# Antibody variants against filamentous hemagglutinin

The target was filamentous hemagglutinin from Pasteurellaceae: MSTGAENIALYPKLKEQLAIENLHNVVTKNPVLEHAAFGKGNLTINGIFSRQEVDRLAQEWVGNGAIRNSDGGLTSADGTRRYRPAKNKSNSPYAITGVQANFERITQTYDKNKGKYIEKSESNLHFNVKE

The starting Fv, numbered sequentially along each chain: VH: EVQLQESGPSLVKPSQTLSLTCSVTGDSTSYYEWSWIRKFPGNKLEYMGYIDHDGGTLYHPSLKSRISITRDTSKNQYYLQLNSVTTEDTATYYCASSFIRVWGAGTTVTVSS VL: DIVLTQSPATLSVTPGDSVSLSCRASQSVDNNLHWYQQKSHESPRLLIKYASFRNSGIPSRFSGSGSGTDFTLSINSVETEDFGMYFCQQDANQLYTFGGGTKLEIK

Predicted structure:
Amino acid sequence: MSTGAENIALYPKLKEQLAIENLHNVVTKNPVLEHAAFGKGNLTINGIFSRQEVDRLAQEWVGNGAIRNSDGGLTSADGTRRYRPAKNKSNSPYAITGVQANFERITQTYDKNKGKYIEKSESNLHFNVKE
Amino acid sequence: EVQLQESGPSLVKPSQTLSLTCSVTGDSTSYYEWSWIRKFPGNKLEYMGYIDHDGGTLYHPSLKSRISITRDTSKNQYYLQLNSVTTEDTATYYCASSFIRVWGAGTTVTVSS
Amino acid sequence: DIVLTQSPATLSVTPGDSVSLSCRASQSVDNNLHWYQQKSHESPRLLIKYASFRNSGIPSRFSGSGSGTDFTLSINSVETEDFGMYFCQQDANQLYTFGGGTKLEIK
């Protein structure tokens, strides 16, 4: 386990391949997350979901070792998958219940102009949530 | 593994209603979305619409006045009804799973007198 | 509606040739562009999802590239079982659309 993690840190190409394999595994178990895993941009999944369903999907999305964020959401151990809990979205035309939760795929990209890594949200899948 | 199979008539007369059944195995029609697509003579594909897990539907605008998609979760089936058909509705009809990744075998329907 | 334009309409090749099929979108679909193969008397089969990700079980001779409005499906060393129709499809919005298809046929 630890030697595998250390090898991933030393071999960026392998790290990328393992991250993609993790996304495939998540989608195999949870097809509804396919757009979060492989898509780009802001997307709204069809349908209305209970909070219990979304909570289960959030755990599947972020996986073991996730960190609880200050907003009550979760970020995966490797920092590439983020869940934001259901929030009132009354100003969004896609928030048909007024309450949405978010499943994000995130990358860290070195910005040469700023001389630092910046976070980019690659995909942001929205779920309409009911009580 | 998800499998889908269309069934219904192969010949329908103009002005009648086309009714098709999609039988699903390996997944439940109570979850996600389930689609109908058709392929015209000449290989043009048209997405017709879907039914989602709560029974909500989305229909192609050109079909909205004539189409109905419904579901019977106890039979794990969903249905296409297309009213007032013309010869221009002659096509191979496919049902498909969420995000149209898995397709049924297709059923060819001819609209003719 | 997002219009997908495929070119060429027909591509005649000998087995062993390598080919590229084009799909162009009328507006950006980001990477929400998928490729299907349909052989005679079969249902469509998903080849490539999200522009570049090979679906499970698809041979490595198939690859996809592009983003935004310009997309390419490449087949390295076409095999006899590869002849048939190829469609691109977008799901960047809820009104999914398909390209007109490219027929890959034996020369």

All structures and binding outcomes here are predictions from modeled complexes, not measurements.

## The VH loops and the VL edge

With VH S28G + VH S30R + VL F53Y, the binder was predicted to outperform the starting design. VH Ser30 had made no steady contact, whereas arginine hydrogen-bonded to the backbone of target Thr28 and lay against Lys29 and Pro31. VH position 28 stayed off the target, and VL Tyr53 covered target Phe38 as phenylalanine had. The arginine's reach may have helped, but the credit could not be divided. All three mutations were carried forward, making this variant the incumbent.

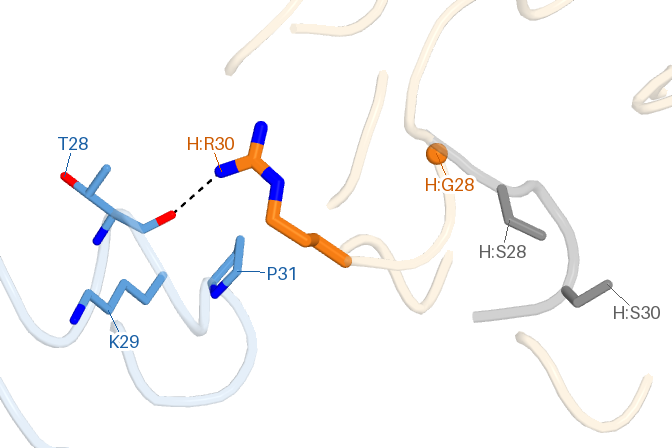
VH S30R + VH S28G near target Thr28, Lys29 and Pro31, with the old binder laid onto the new pose, old side chains gray, new ones orange and target residues blue. Dashes in these pictures mark polar contacts in a single prediction; the text counts only contacts that most of the models share.

VH D54S against the incumbent gave a predicted advantage to the variant. Aspartate had hydrogen-bonded to the backbone of target Ile48, while serine only grazed Gly47 and Ile48 in this model, so added contact did not explain the gain. Perhaps a small, neutral residue was easier to accommodate in a region that includes target Glu53. The serine was kept.

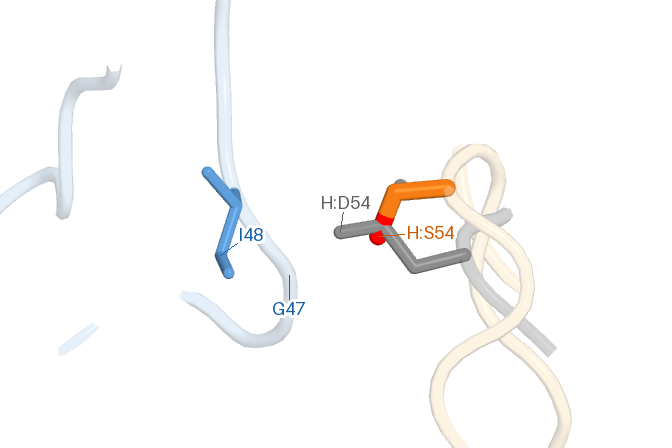
VH D54S beside target Gly47 and Ile48.

When it came to VH R30S + VL N32R, modeled binding got better. VL Asn32 had offered a hydrogen bond to the backbone of target Lys40. Arginine retained it, added another to His35, and packed against His35 and Leu43, as a long side chain with a polar tip can. Restoring VH Ser30 gave up the Thr28 bond but preserved contact with Pro31. The VL arginine seemed the likelier source of the gain, although it was not introduced alone. Both mutations entered the incumbent.

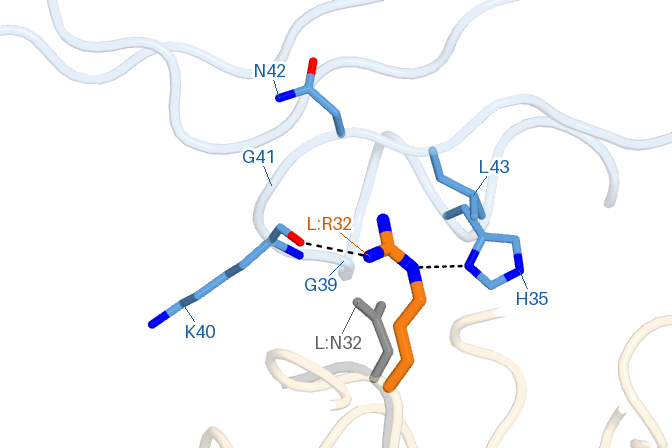
VL N32R beside target His35 and the stretch from Gly39 to Leu43.

## Around target Val32 and Asn46

The VH Y32R + VH Y50P + VL D91Y variant was expected to bind far less tightly than the incumbent. VH Arg32 kept the tyrosine's contacts with target Val32 and Phe49 and formed a salt bridge with Glu53, but also approached the like-charged Arg56. Proline, lacking the reach and hydroxyl of VH Tyr50, lost the hydrogen bond to target Asn46. VL Tyr91 bonded to target His35, which the aspartate had only brushed, while VL Arg32 lost its His35 bond and Leu43 packing. Any of these costs could have outweighed the new bonds, and the variant was dropped.

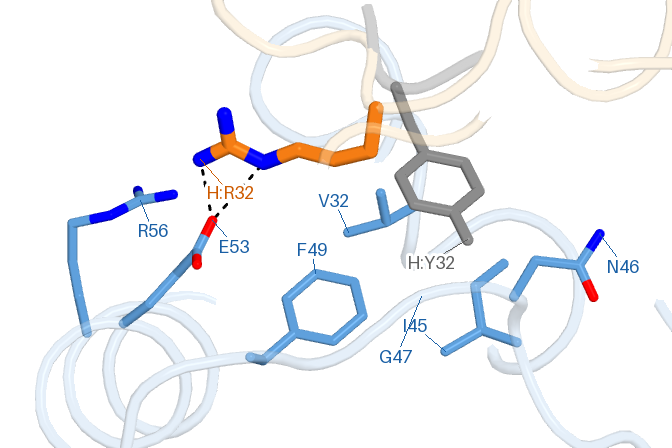
VH Y32R among target Val32, Phe49, Glu53 and Arg56.

Predicted binding after VH Y32L + VH Y50F + VH F99Y was about the same. Leucine gave up target Val32 and Phe49, but neighboring VH Tyr31 picked up both, possibly compensating. VH Phe50 still packed against target Asn46 without hydrogen-bonding to it, suggesting that the hydroxyl was dispensable in this combination. VH Tyr99 kept the phenylalanine's contacts with target Val32, His35 and Ile45, exchanging Glu34 for Pro31. The incumbent stayed.

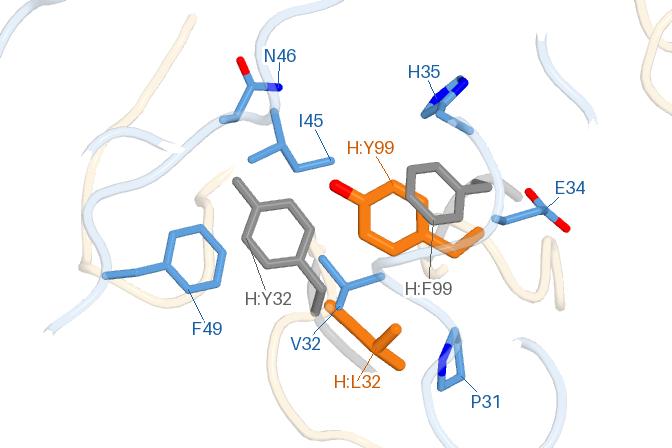
VH F99Y + VH Y32L near target Pro31, Val32, His35, Ile45 and Phe49.

With VH Y32N + VH R101A + VL Q94N, the binder underperformed the incumbent in the prediction. VH Asn32 still touched target Val32 and traded Phe49 for Ile45 and a bond to the Asn46 backbone. Alanine removed the salt bridge between VH Arg101 and target Glu34. VL Asn94, one methylene shorter than glutamine, no longer bonded to target Asn46. Those two polar losses plausibly mattered, though neither was isolated, and none of the mutations was kept.

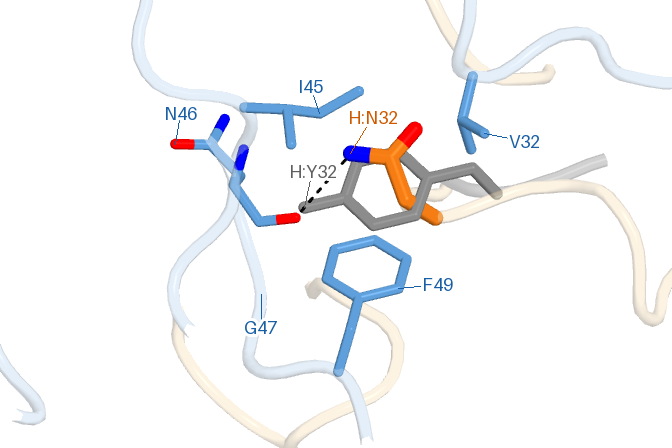
VH Y32N near target Val32, Ile45, Asn46 and Phe49.

## The Glu34 helix and the Asn46 loop

VL Y50S + VL Y96H against the incumbent left the predicted advantage with the incumbent. VL Tyr50 had hydrogen-bonded to target Glu34 and His35, its ring resting against both and against Phe38 and Gly39. Serine also has a hydroxyl but much less reach, and retained only Phe38. Histidine lost the bond that VL Tyr96 had made to target Asn46. The pose shifted, as might happen when two separate supports go at once, and the pair was discarded.

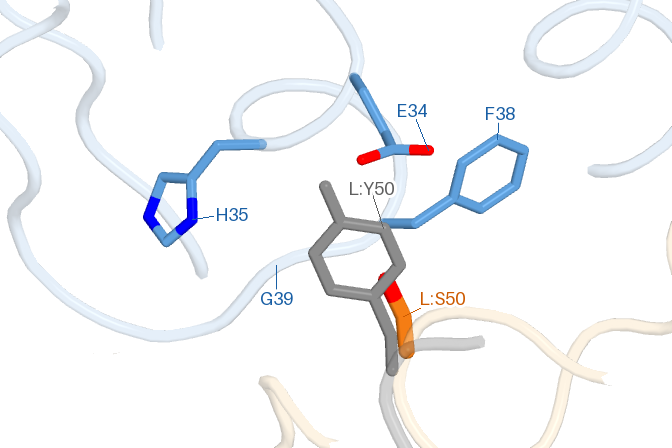
VL Y50S beside target Glu34, His35, Phe38 and Gly39.

For VH E33H + VL D91H, computed binding got far worse. VH Glu33 had hydrogen-bonded to target Asn46, a carboxylate being a good acceptor for an amide. Histidine scarcely reached that residue, and VH Tyr50 stopped packing against it too. VL His91 lost even the aspartate's light touch on target His35. Weakening the Asn46 cluster was a reasonable explanation, but either mutation could have contributed. Neither was retained.

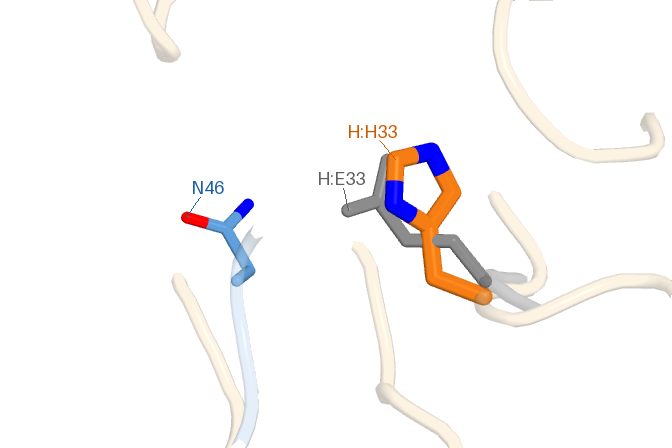
VH E33H beside target Asn46.

The VL K49I + VL Y50D variant was expected to bind far more weakly than the incumbent. VL Lys49, a framework residue, had formed a salt bridge with target Glu34 and packed against Phe38, and isoleucine did neither. Aspartate kept only Phe38 from the tyrosine's broad footprint and put a negative charge near Glu34. The pose shifted here too. Replacing attraction with repulsion probably contributed to the large loss, and the incumbent stood.

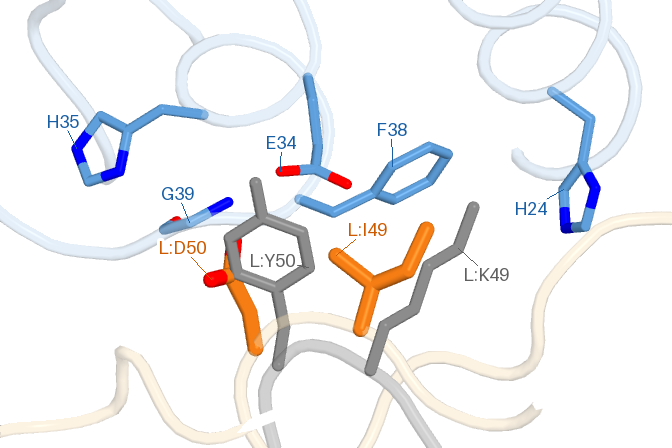
VL Y50D + VL K49I near target His24, Glu34, His35, Phe38 and Gly39.

Modeled binding after VL D30G + VL Y96N was weaker. VL Asp30 had only skimmed target Lys40, so glycine removed little direct contact, although it may have loosened the loop: VL Arg32 lost its bond to the Lys40 backbone. Asparagine at VL 96, like histidine earlier, failed to replace the tyrosine's bond to target Asn46, suggesting that polarity without length was insufficient. These mutations were also left behind.

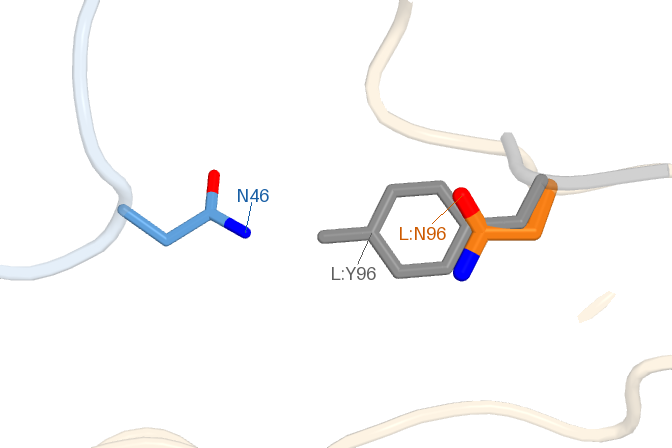
VL Y96N near target Asn46.

## Target Pro31, His35 and their surroundings

With VH S30Y + VH R101W + VL Y53R, the binder was predicted to fall short of the incumbent. VH Tyr30 added target Asn30 to the serine's Pro31 contact, and VL Arg53 stayed on target Phe38 in place of tyrosine. VH Trp101 packed against target Pro31 and Glu34 but could not reproduce the arginine's salt bridge. Both variants lacking VH Arg101 thus fared worse, hinting that its charge mattered, though both carried other mutations. The incumbent was unchanged.

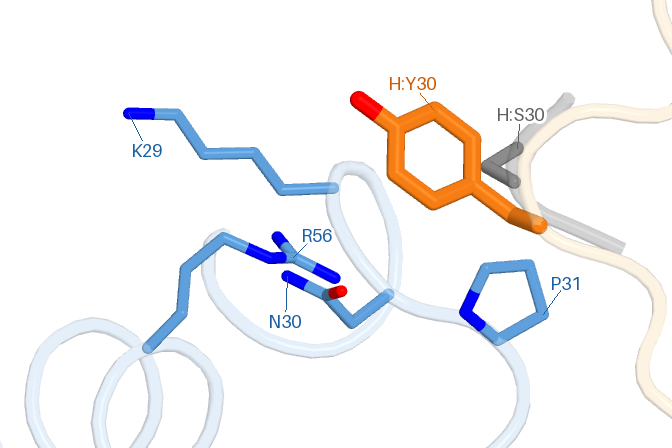
VH S30Y near target Lys29, Asn30, Pro31 and Arg56.

VL D91I alone gave the incumbent the predicted edge. Aspartate had hardly contacted target His35 and isoleucine made no steady contact, so the effect looked indirect. VL Arg32 lost its His35 bond and Leu43 packing and bonded instead to the backbone of target Asn42, while VH Phe99 came off His35. That Asn42 bond had also appeared with tyrosine and histidine at VL 91. The aspartate may therefore have helped orient the arginine, and it was retained.

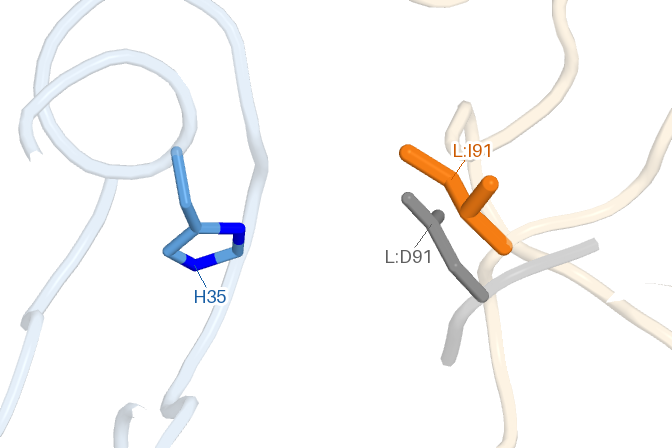
VL D91I near target His35.

When it came to VL R32W, predicted binding got much worse. Tryptophan still packed against target His35 and Leu43, added packing on Lys40, and kept the bond to the Lys40 backbone. However, the arginine's hydrogen bond to His35 disappeared, as did the salt bridge from VL Lys49 to target Glu34. The site apparently needed a flexible, charged hydrogen-bond donor more than aromatic bulk, and arginine stayed.

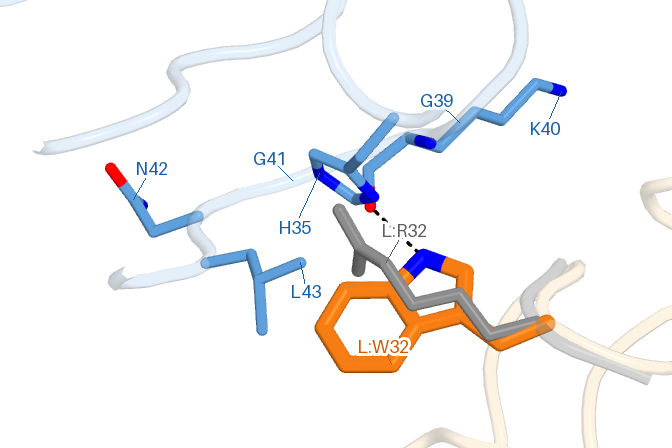
VL R32W beside target His35 and the stretch from Gly39 to Leu43.

The VH S54Y variant was expected to bind less tightly than the incumbent. In the incumbent's model, VH Ser54 did hydrogen-bond to the backbone of target Ile48. Tyrosine exchanged that bond for packing on Ile48 and Phe49 and bonds to Glu53 and the Ser50 backbone. These richer local contacts did not explain the decline, although the VL Lys49 salt bridge to target Glu34 was again lost. Serine was kept.

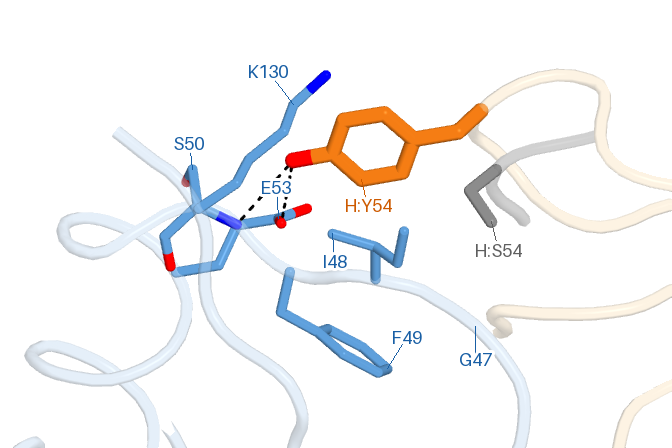
VH S54Y near target Ile48, Phe49, Ser50 and Glu53.

## What the target wanted

The best design was the third variant, carrying VH S28G + VH D54S + VL N32R + VL F53Y. It had a confidently modeled interface and was predicted to bind far better than the starting design.

Its sequence: VH: EVQLQESGPSLVKPSQTLSLTCSVTGDGTSYYEWSWIRKFPGNKLEYMGYIDHSGGTLYHPSLKSRISITRDTSKNQYYLQLNSVTTEDTATYYCASSFIRVWGAGTTVTVSS VL: DIVLTQSPATLSVTPGDSVSLSCRASQSVDNRLHWYQQKSHESPRLLIKYASYRNSGIPSRFSGSGSGTDFTLSINSVETEDFGMYFCQQDANQLYTFGGGTKLEIK

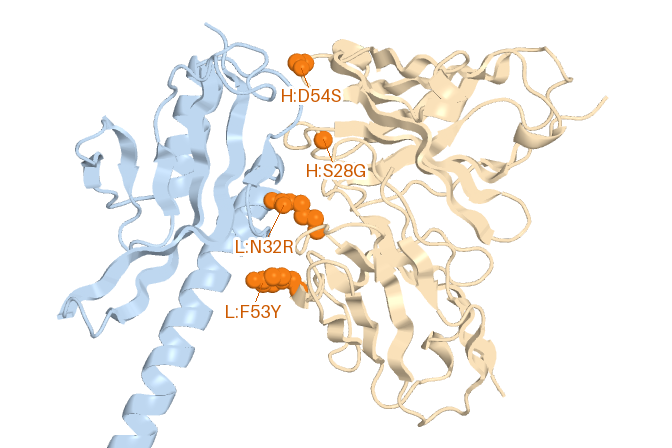
The final complex, with the target pale blue, the binder pale orange and side chains that differ from the start as orange spheres.

Around target Glu34 and His35, the predictions favored positive charge and long hydrogen-bond donors: VH Arg101 and VL Lys49 for Glu34, VL Arg32 for His35, and VL Tyr50 spanning both. VL Asp91 was preferred despite having little target contact, and VL Asn31 held the backbone of target Phe38 and Lys40 in the final model.

At target Asn46, they favored polar side chains with enough reach, namely VH Glu33, VL Gln94 and VL Tyr96, alongside an aromatic ring at VH 50. This evidence came from combined mutations. The hydrophobic surface of target Val32, Ile45 and Phe49 was covered by VH Tyr32, His53 and Phe99, with some tolerance for substitution at VH 32 and 99. At VH 54, small, neutral serine beat both aspartate and tyrosine.

The predictions argued against placing an acid near target Glu34, shortening the partners of target Asn46, replacing VL Asp91, or putting a bulky ring at VL 32 or VH 54. Extra contacts did not improve modeled binding in variants that lost a salt bridge to target Glu34.